Q: The target is an acetyltransferase from Gammaproteobacteria, possibly just one domain of it, and the binder is a nanobody.

Target sequence: MVRAVEIKEALVTYQAIHHPMEKMFTVVLDQGHEAKVTYSQQGMVLHLDYSEVPEALRGKGYGGTMMEAVLHAIEQEGFKVVPECSYIKHYMDTHKDWAHLRAS

Starting nanobody: QVQLQESGGGLVQPGGSLRLSCAASGFSISTYGMRWYRQAPGEEREFVAFINIDGSVTNYADSVKGRFTISRDNGKNTLYLQMNSLKPEDTAVYFCVAIDLAGARSWGQGTQVTVSS

A model of the two together, with the target as the first chain:
Amino acid sequence: MVRAVEIKEALVTYQAIHHPMEKMFTVVLDQGHEAKVTYSQQGMVLHLDYSEVPEALRGKGYGGTMMEAVLHAIEQEGFKVVPECSYIKHYMDTHKDWAHLRAS
Amino acid sequence: QVQLQESGGGLVQPGGSLRLSCAASGFSISTYGMRWYRQAPGEEREFVAFINIDGSVTNYADSVKGRFTISRDNGKNTLYLQMNSLKPEDTAVYFCVAIDLAGARSWGQGTQVTVSS
Repeated sequence: MVRAVEIKEALVTYQAIHHPMEKMFTVVLDQGHEAKVTYSQQGMVLHLDYSEVPEALRGKGYGGTMMEAVLHAIEQEGFKVVPECSYIKHYMDTHKDWAHLRAS
Repeated sequence: QVQLQESGGGLVQPGGSLRLSCAASGFSISTYGMRWYRQAPGEEREFVAFINIDGSVTNYADSVKGRFTISRDNGKNTLYLQMNSLKPEDTAVYFCVAIDLAGARSWGQGTQVTVSS
């Protein structure tokens, strides 16, 4: 049974910033590094075509951190997703919590 | 203290309806996206429905589309799930979740829904 977990409003660790003019999301990570996800847009569908975690942070779980933050922002803004990037496709295939965002 | 409390669960026959409520206290839901999840015995938690801050965006799991409706009343600080055409496979403990802009989640305690003839 899942118990209630108290969340303080100030407990913000990673947040995606949407840059609609550049068609990308960025996430400030640890040590001043930044991840990004770029897209092309067809109406309310974002085709996520590229993702990048800085080389210094690769292999340390930051890809998941990036994906959680970006998919959260996408959900809140009302978009659907086609994962064109192989990493993103694999992430969404293996994290069923985000299946409802697939455009199909 | 931040709390979410679900209610409205119970025993219902297949084809029946229930309305779940999730009352929040200690914070305002008006700045949170809200979700319903469910968990059947021996299963992982399953996403059911999402509603964004002002209610302009909703999403549903395929298994409940057309049968369930998520809604919110920010003035009453309450999230709802209207469940129609209930099936035995909808039997589960249902949880509401508040999600801030950074994705941090606050979970309710759950309410049992049992669909059985």

Where is the site?

A: It centers on the target's helical stretches around Glu75 and Asp97, along with nearby loops. Numbering runs sequentially along each chain, not by an antibody scheme. The structures and the binding outcomes are all computational predictions, not experimental measurements.

Q: The first design combines p.Arg35Asp in CDR1 with p.Ala102Leu in CDR3. What happens?

A: Arg35 forms salt bridges with target Glu75 and Asp97, and Ala102 rests on target Val12. The design ranks far worse than the start, which remains the baseline. No reliable pose emerges. Aspartate probably repels the target's acids, though the leucine may also contribute.

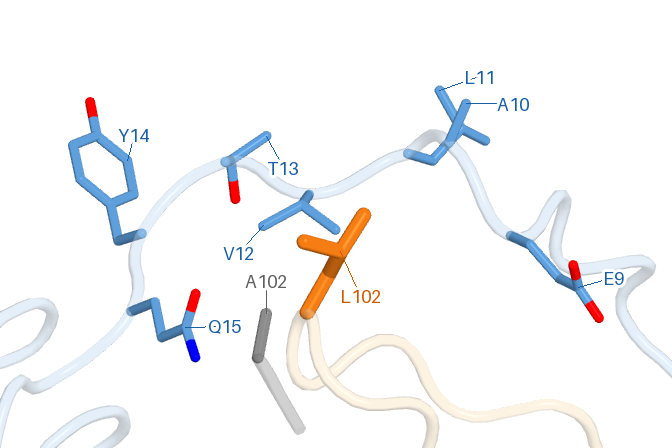
The p.Ala102Leu substitution is overlaid on the baseline pose, with the old side chain gray, the new one orange and target Glu9 through Gln15 blue. In every panel, a dashed line is a polar contact in that particular model; the description keeps to bonds found in a majority of the models.

Q: What about p.Asp100Ser in CDR3?

A: Asp100 only grazes target Val12. This design is expected to be a stronger binder and becomes the baseline. Ser100 makes a backbone hydrogen bond to target His72. Shedding a negative charge may help the loop settle beside an acidic helix.

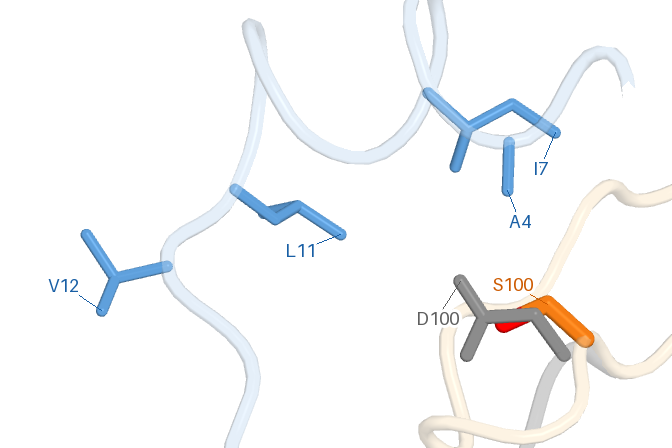
The p.Asp100Ser substitution is shown with target Ala4, Ile7, Leu11 and Val12.

Q: And p.Phe50His in CDR2?

A: Phe50 lies against target Glu75 and Gln76. The substitution is computed to be very unfavorable and is dropped. Yet His50 touches and hydrogen-bonds to target Glu75, while binder Asn52 and Ile53 gain packing against target Gln76. These contacts do not explain the decline.

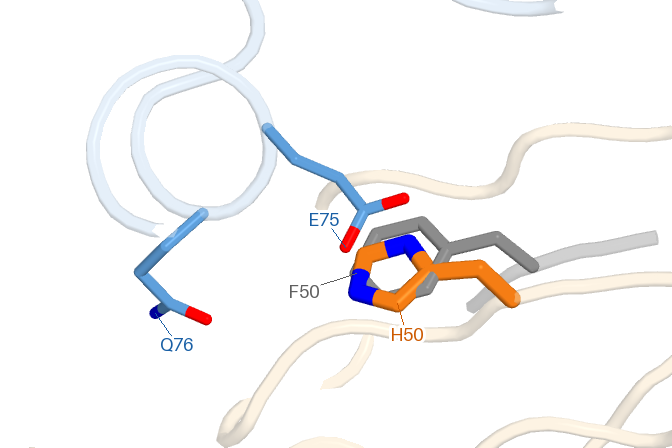
The p.Phe50His substitution is shown with target Glu75 and Gln76.

Q: How do p.Gly26Asp and p.Phe27Trp in CDR1 fare?

A: Neither original residue touches the target consistently. The design ranks about level, so the baseline stays. The new residues make no lasting contact either, which probably explains why added charge and bulk matter so little.

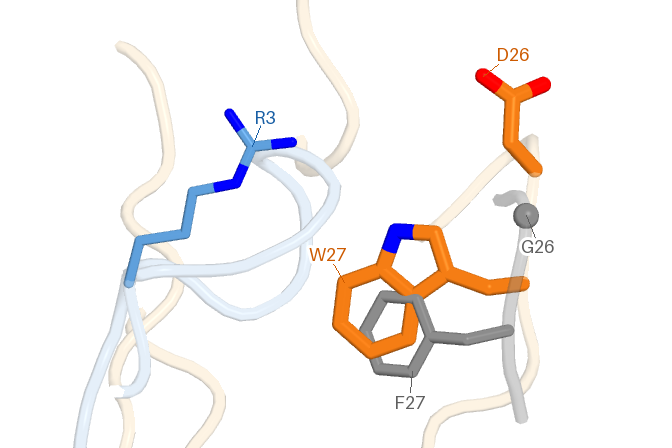
The p.Gly26Asp and p.Phe27Trp substitutions appear with target Arg3.

Q: What comes of p.Val57Leu in CDR2 with p.Arg105Ala in CDR3?

A: Val57 sits against target Gly78, and Arg105 forms a salt bridge with target Asp97. The pair is far inferior by the score and is discarded. The nanobody cannot be placed with confidence. The lost charge pair, crowding by leucine, or both could be responsible.

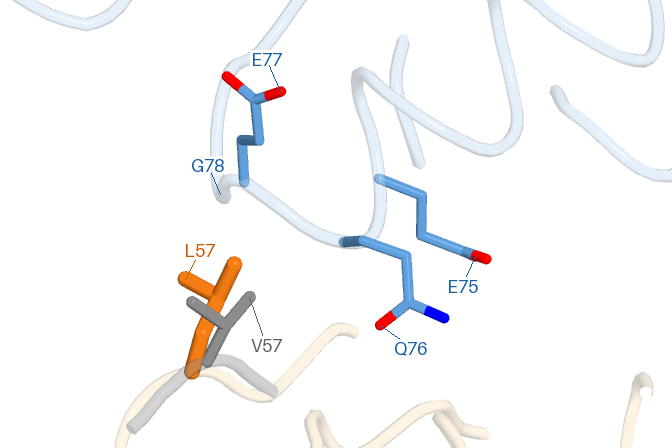
The p.Val57Leu substitution is overlaid on the baseline pose beside target Glu75 through Gly78.

Q: And p.Gly33Asn in CDR1 with p.Ala102Pro?

A: Gly33 brushes target Gln76, while Ala102 now skims target Thr13, Tyr14, Gln15 and His72. The design ranks better, and both substitutions join the baseline. Asn33 hydrogen-bonds to target Gln76, and Pro102 nestles against target Ala69 and His72. The nanobody shifts: its Leu101 gains packing against target Thr13, while target His72 loses its packing with binder Ile99 and backbone hydrogen bonds with binder Ser100 and Leu101. The added amide and a stiffer loop plausibly outweigh those losses, though their shares cannot be separated.

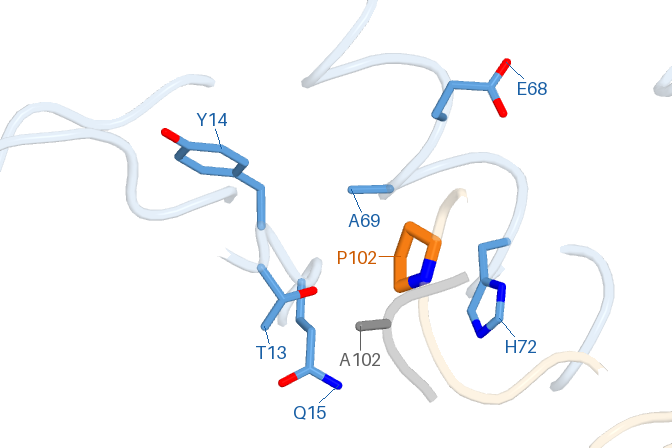
The p.Ala102Pro substitution appears with target Gln15, Ala69 and His72, the old binder overlaid on the new pose.

Q: What does p.Arg35Ser do?

A: Arg35 pairs with target Glu75 and Asp97. This design is expected to be a much weaker binder, so arginine stays. There is no dependable pose. Serine is short and neutral, which suggests that losing the long, positive side chain is damaging even without adding an acid.

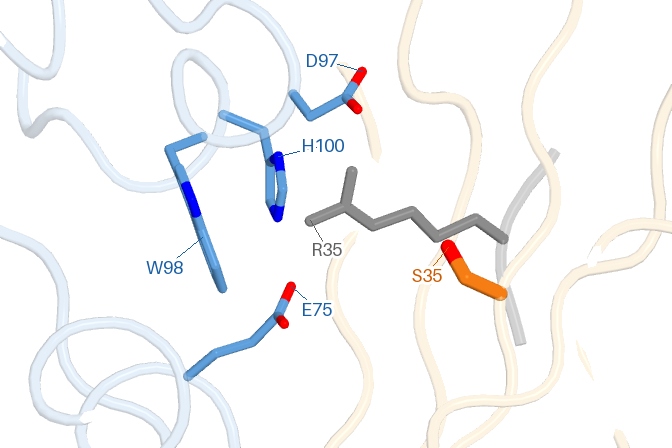
The p.Arg35Ser substitution is shown with target Glu75, Asp97, Trp98 and His100.

Q: How about p.Leu101Ser with p.Pro102Ala, both in CDR3?

A: Leu101 leans on target Thr13 and Gln15, and Pro102 on target Ala69 and His72. The design is inferior by the score and is set aside. In a shifted pose, Ser101 only brushes target Tyr14, Gln15 and His72, and Ala102 has no stable contact. Lost packing at either position is a likely cause.

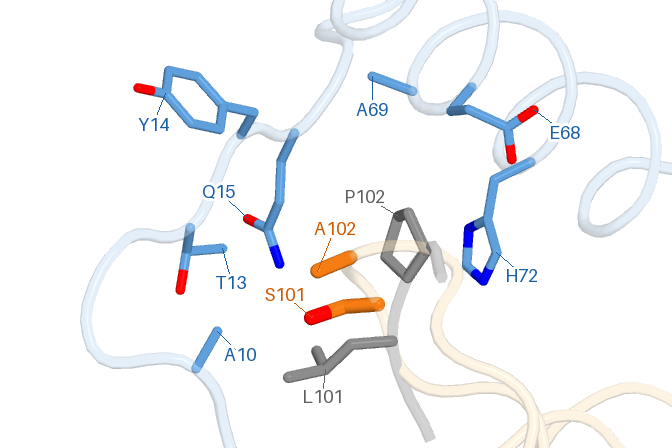
The p.Leu101Ser and p.Pro102Ala substitutions appear with target Thr13, Gln15, Ala69 and His72.

Q: What happens with p.Phe50Arg?

A: Phe50 covers target Glu75 and Gln76. Arginine ranks far worse and is not kept. The model finds no convincing pose. Despite the nearby acids, this spot seems to prefer a flat, nonpolar ring, which would also fit the histidine result.

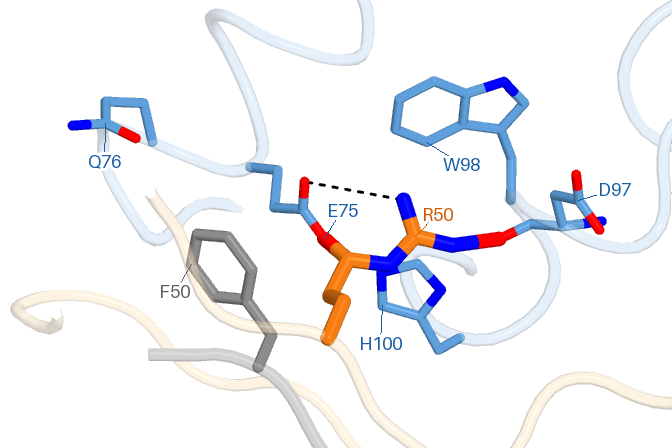
The p.Phe50Arg substitution is shown with target Glu75, Gln76 and Asp97.

Q: And p.Asn33Tyr together with p.Phe50His?

A: Asn33 hydrogen-bonds to target Gln76, and Phe50 contacts target Glu75 and Gln76. The combination is computed to be strongly unfavorable, leaving the baseline unchanged. Its pose is uncertain. Histidine is already costly alone, so tyrosine's own effect is unclear.

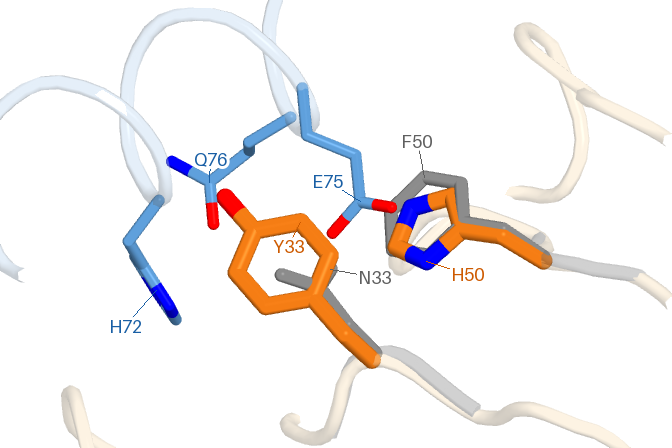
The p.Asn33Tyr and p.Phe50His substitutions are overlaid on the baseline pose beside target His72, Glu75 and Gln76.

Q: How does p.Pro102His fare?

A: Pro102 fits against target Ala69 and His72. By the score, histidine is far inferior, so proline stays. The pose moves, His102 lies against target Thr13 and Gln15, and binder Leu101 loses its packing against target Thr13. Contact with that target loop apparently cannot replace proline's fit on the helix.

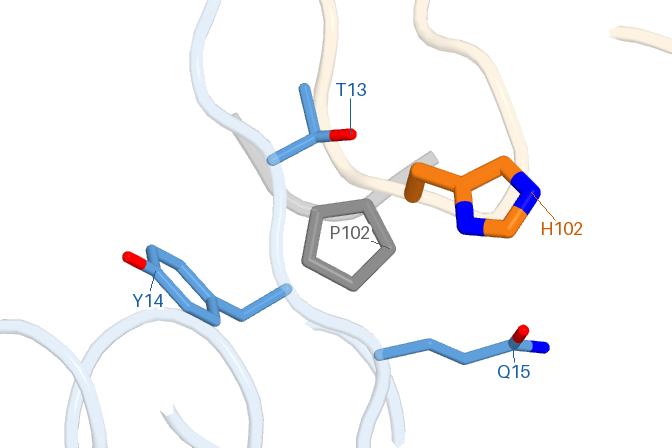
The p.Pro102His substitution appears with target Thr13 through Gln15, the old binder overlaid on the new pose.

Q: What about p.Phe50Glu with p.Pro102Gly?

A: Phe50 rests on target Glu75 and Gln76, and Pro102 on target Ala69 and His72. A much weaker binder is expected, and neither substitution is kept. No trustworthy placement emerges. Glutamate may repel target Glu75, while glycine may loosen CDR3.

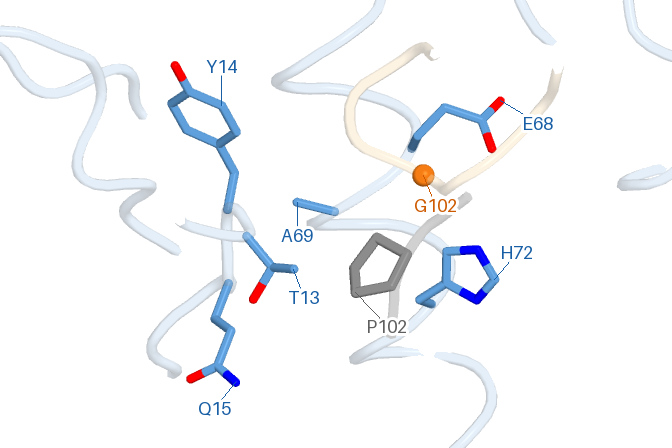
The p.Pro102Gly substitution is shown with target Gln15, Ala69 and His72.

Q: And p.Ile99Val with p.Pro102Ser in CDR3?

A: Ile99 grazes target His72, while Pro102 presses on target Ala69 and His72. The design ranks far worse, and the baseline holds. In an altered pose, Val99 still grazes target His72, Ser102 merely skims target Thr13 and Tyr14, and binder Leu101 no longer packs against target Thr13. The contacts point toward proline's loss, without isolating it.

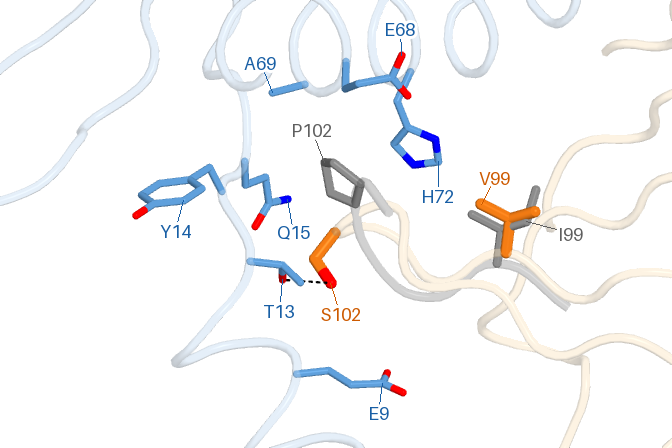
The p.Ile99Val and p.Pro102Ser substitutions appear with target Thr13, Tyr14, Ala69 and His72.

Q: What comes of p.Tyr32Ala in CDR1 with p.Asn52Ser in CDR2?

A: Tyr32 lightly touches target Lys8, and Asn52 hydrogen-bonds to the backbone of target Gln76. The pair is superior by the score and enters the baseline. Ala32 has no consistent contact and Ser52 only brushes target Gln76, but the pose shifts and binder Arg105 gains a salt bridge with target Glu68. The smaller side chains may permit that repositioning, though neither can be credited alone.

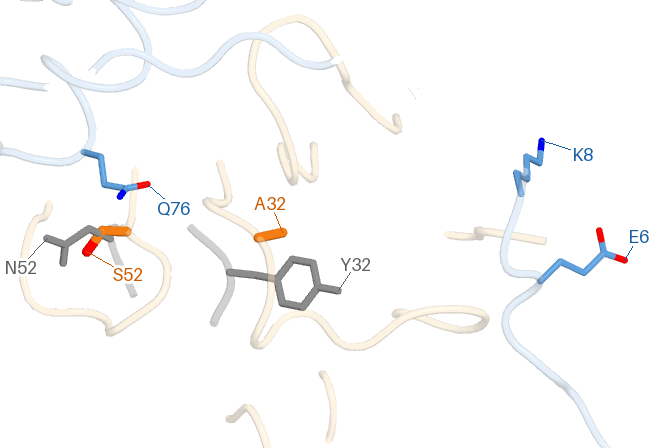
The p.Tyr32Ala and p.Asn52Ser substitutions appear with target Glu6, Lys8 and Gln76.

Q: How about p.Leu101Ala with p.Pro102Ser?

A: Leu101 now just skims target Thr13, Gln15 and His72, while Pro102 sits against target Gln15, Ala69 and His72. The change is computed to be highly unfavorable and is dropped. The pose is unresolved. Proline's closer contact makes it the likelier loss.

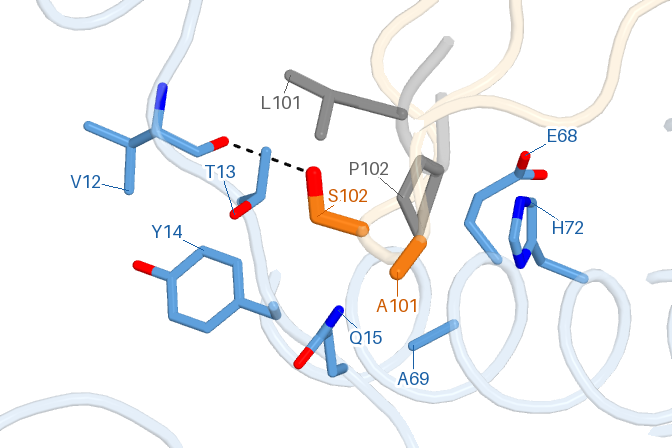
The p.Leu101Ala and p.Pro102Ser substitutions appear with target Thr13, Gln15, Ala69 and His72.

Q: What do p.Ile99Val and p.Pro102Ser do on this baseline?

A: Ile99 still brushes target His72, and Pro102 meets target Gln15, Ala69 and His72. Again the pair ranks far worse and is discarded, this time without a reliable pose. The substitutions at binder positions 32 and 52 evidently do not compensate.

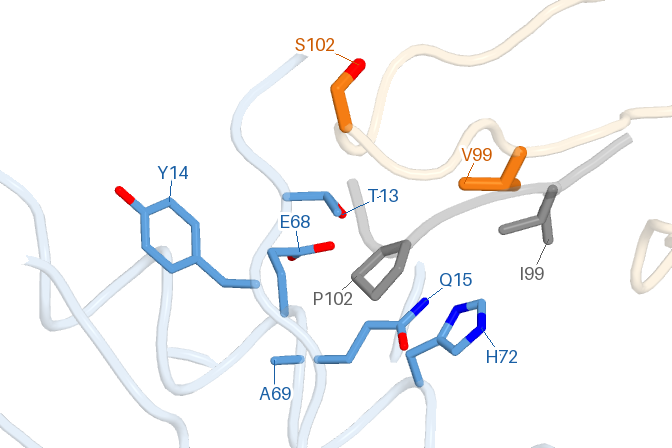
The p.Ile99Val and p.Pro102Ser substitutions are overlaid on the baseline pose beside target Gln15, Ala69 and His72.

Q: And p.Asn33Leu?

A: Asn33 hydrogen-bonds to target Gln76. The design is expected to be a much weaker binder, so asparagine stays. Leu33 packs against target His72 and Gln76. Binder Arg35 gains packing against target His100, and binder Ile53 gains packing and a backbone hydrogen bond with target Gln76. However, framework Tyr37 of the binder loses its hydrogen bond to target Asp97. Leucine is close to asparagine in size but nonpolar, so the lost hydrogen bonds probably matter more than the added contacts.

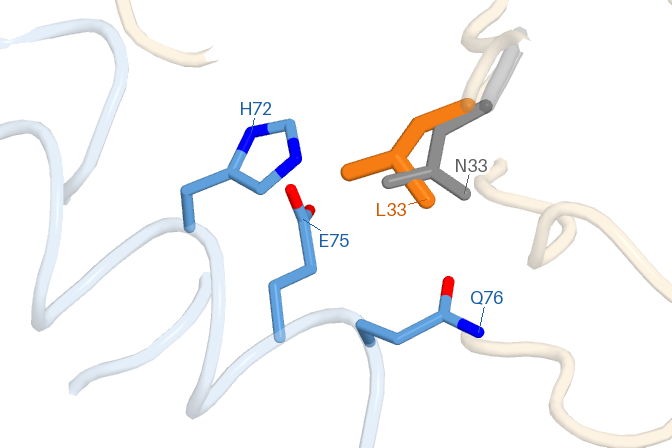
The p.Asn33Leu substitution is shown with target His72, Glu75 and Gln76.

Q: What happens with p.Arg35Phe and p.Ile99Thr?

A: Arg35 now forms a salt bridge with target Glu75 and a hydrogen bond to the backbone of target Asp97. Ile99 grazes target His72. The design is far inferior by the score and is not kept. It has no clear pose. Phenylalanine can make neither of arginine's bonds, a likely cause, though threonine may contribute.

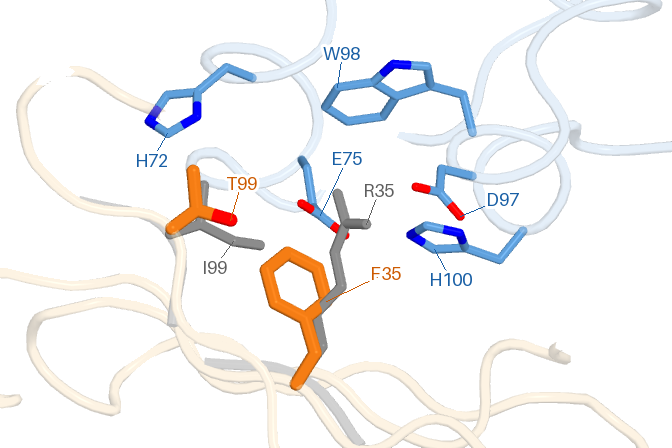
The p.Arg35Phe and p.Ile99Thr substitutions are overlaid on the baseline pose beside target His72, Glu75 and Asp97.

Q: And p.Pro102Ser alone?

A: Pro102 rests against target Gln15, Ala69 and His72. Serine ranks far worse, so proline remains. The model cannot place this design confidently. Losing the rigid, nonpolar ring is the probable reason, and could be enough to explain the earlier pairs containing this serine.

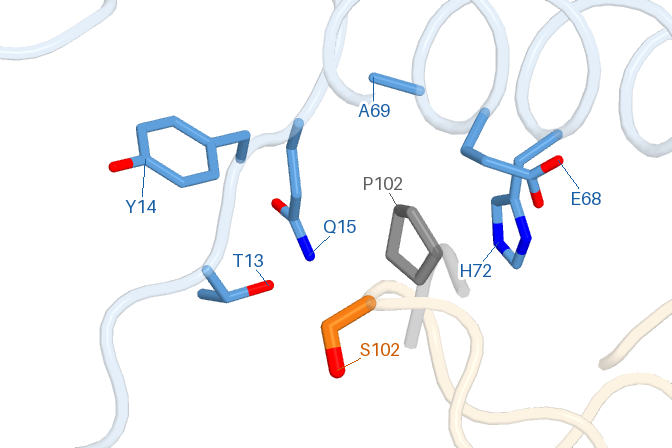
The p.Pro102Ser substitution is overlaid on the baseline pose beside target Gln15, Ala69 and His72.

Q: Which design is best overall?

A: It carries p.Tyr32Ala, p.Gly33Asn, p.Asn52Ser, p.Asp100Ser and p.Ala102Pro. It ranks far better than the start, and its interface is predicted with confidence.

Final sequence: QVQLQESGGGLVQPGGSLRLSCAASGFSISTANMRWYRQAPGEEREFVAFISIDGSVTNYADSVKGRFTISRDNGKNTLYLQMNSLKPEDTAVYFCVAISLPGARSWGQGTQVTVSS

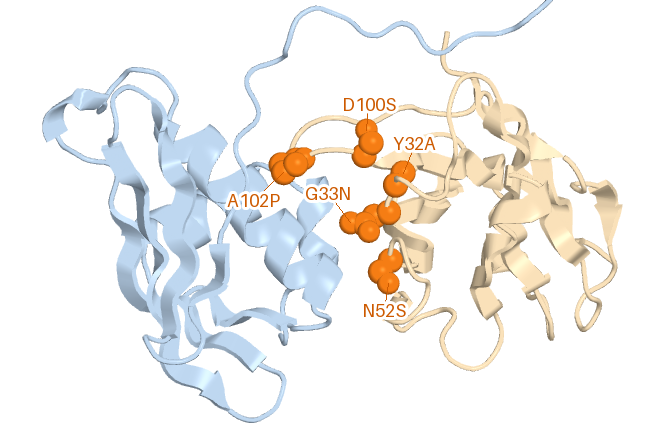
The whole final complex shows the target in pale blue and the binder in pale orange, with side chains that differ from the start as orange spheres.

Q: What does this target want from a binder?

A: The predictions favor arginines facing its acids: binder Arg35 at target Glu75, and binder Arg105 at target Glu68 and Asp97, although Arg105 is never changed alone. They favor nonpolar rings along the helix, with binder Phe50 against target Glu75 and Gln76, and Pro102 against target Ala69, His72 and nearby Gln15. At binder position 33, they prefer a small amide that hydrogen-bonds to target Gln76. Binder Tyr37, Phe47 and Val57 complete the modeled interface at target Asp97, His100 and Gly78, respectively, with their individual importance untested.

Small neutral residues are favored at binder position 100 and, as a pair, at 32 and 52. The predictions argue against removing the binder's Arg35, putting polar or charged residues at 50, replacing Pro102, or trading Asn33's hydrogen bond for extra hydrophobic contact.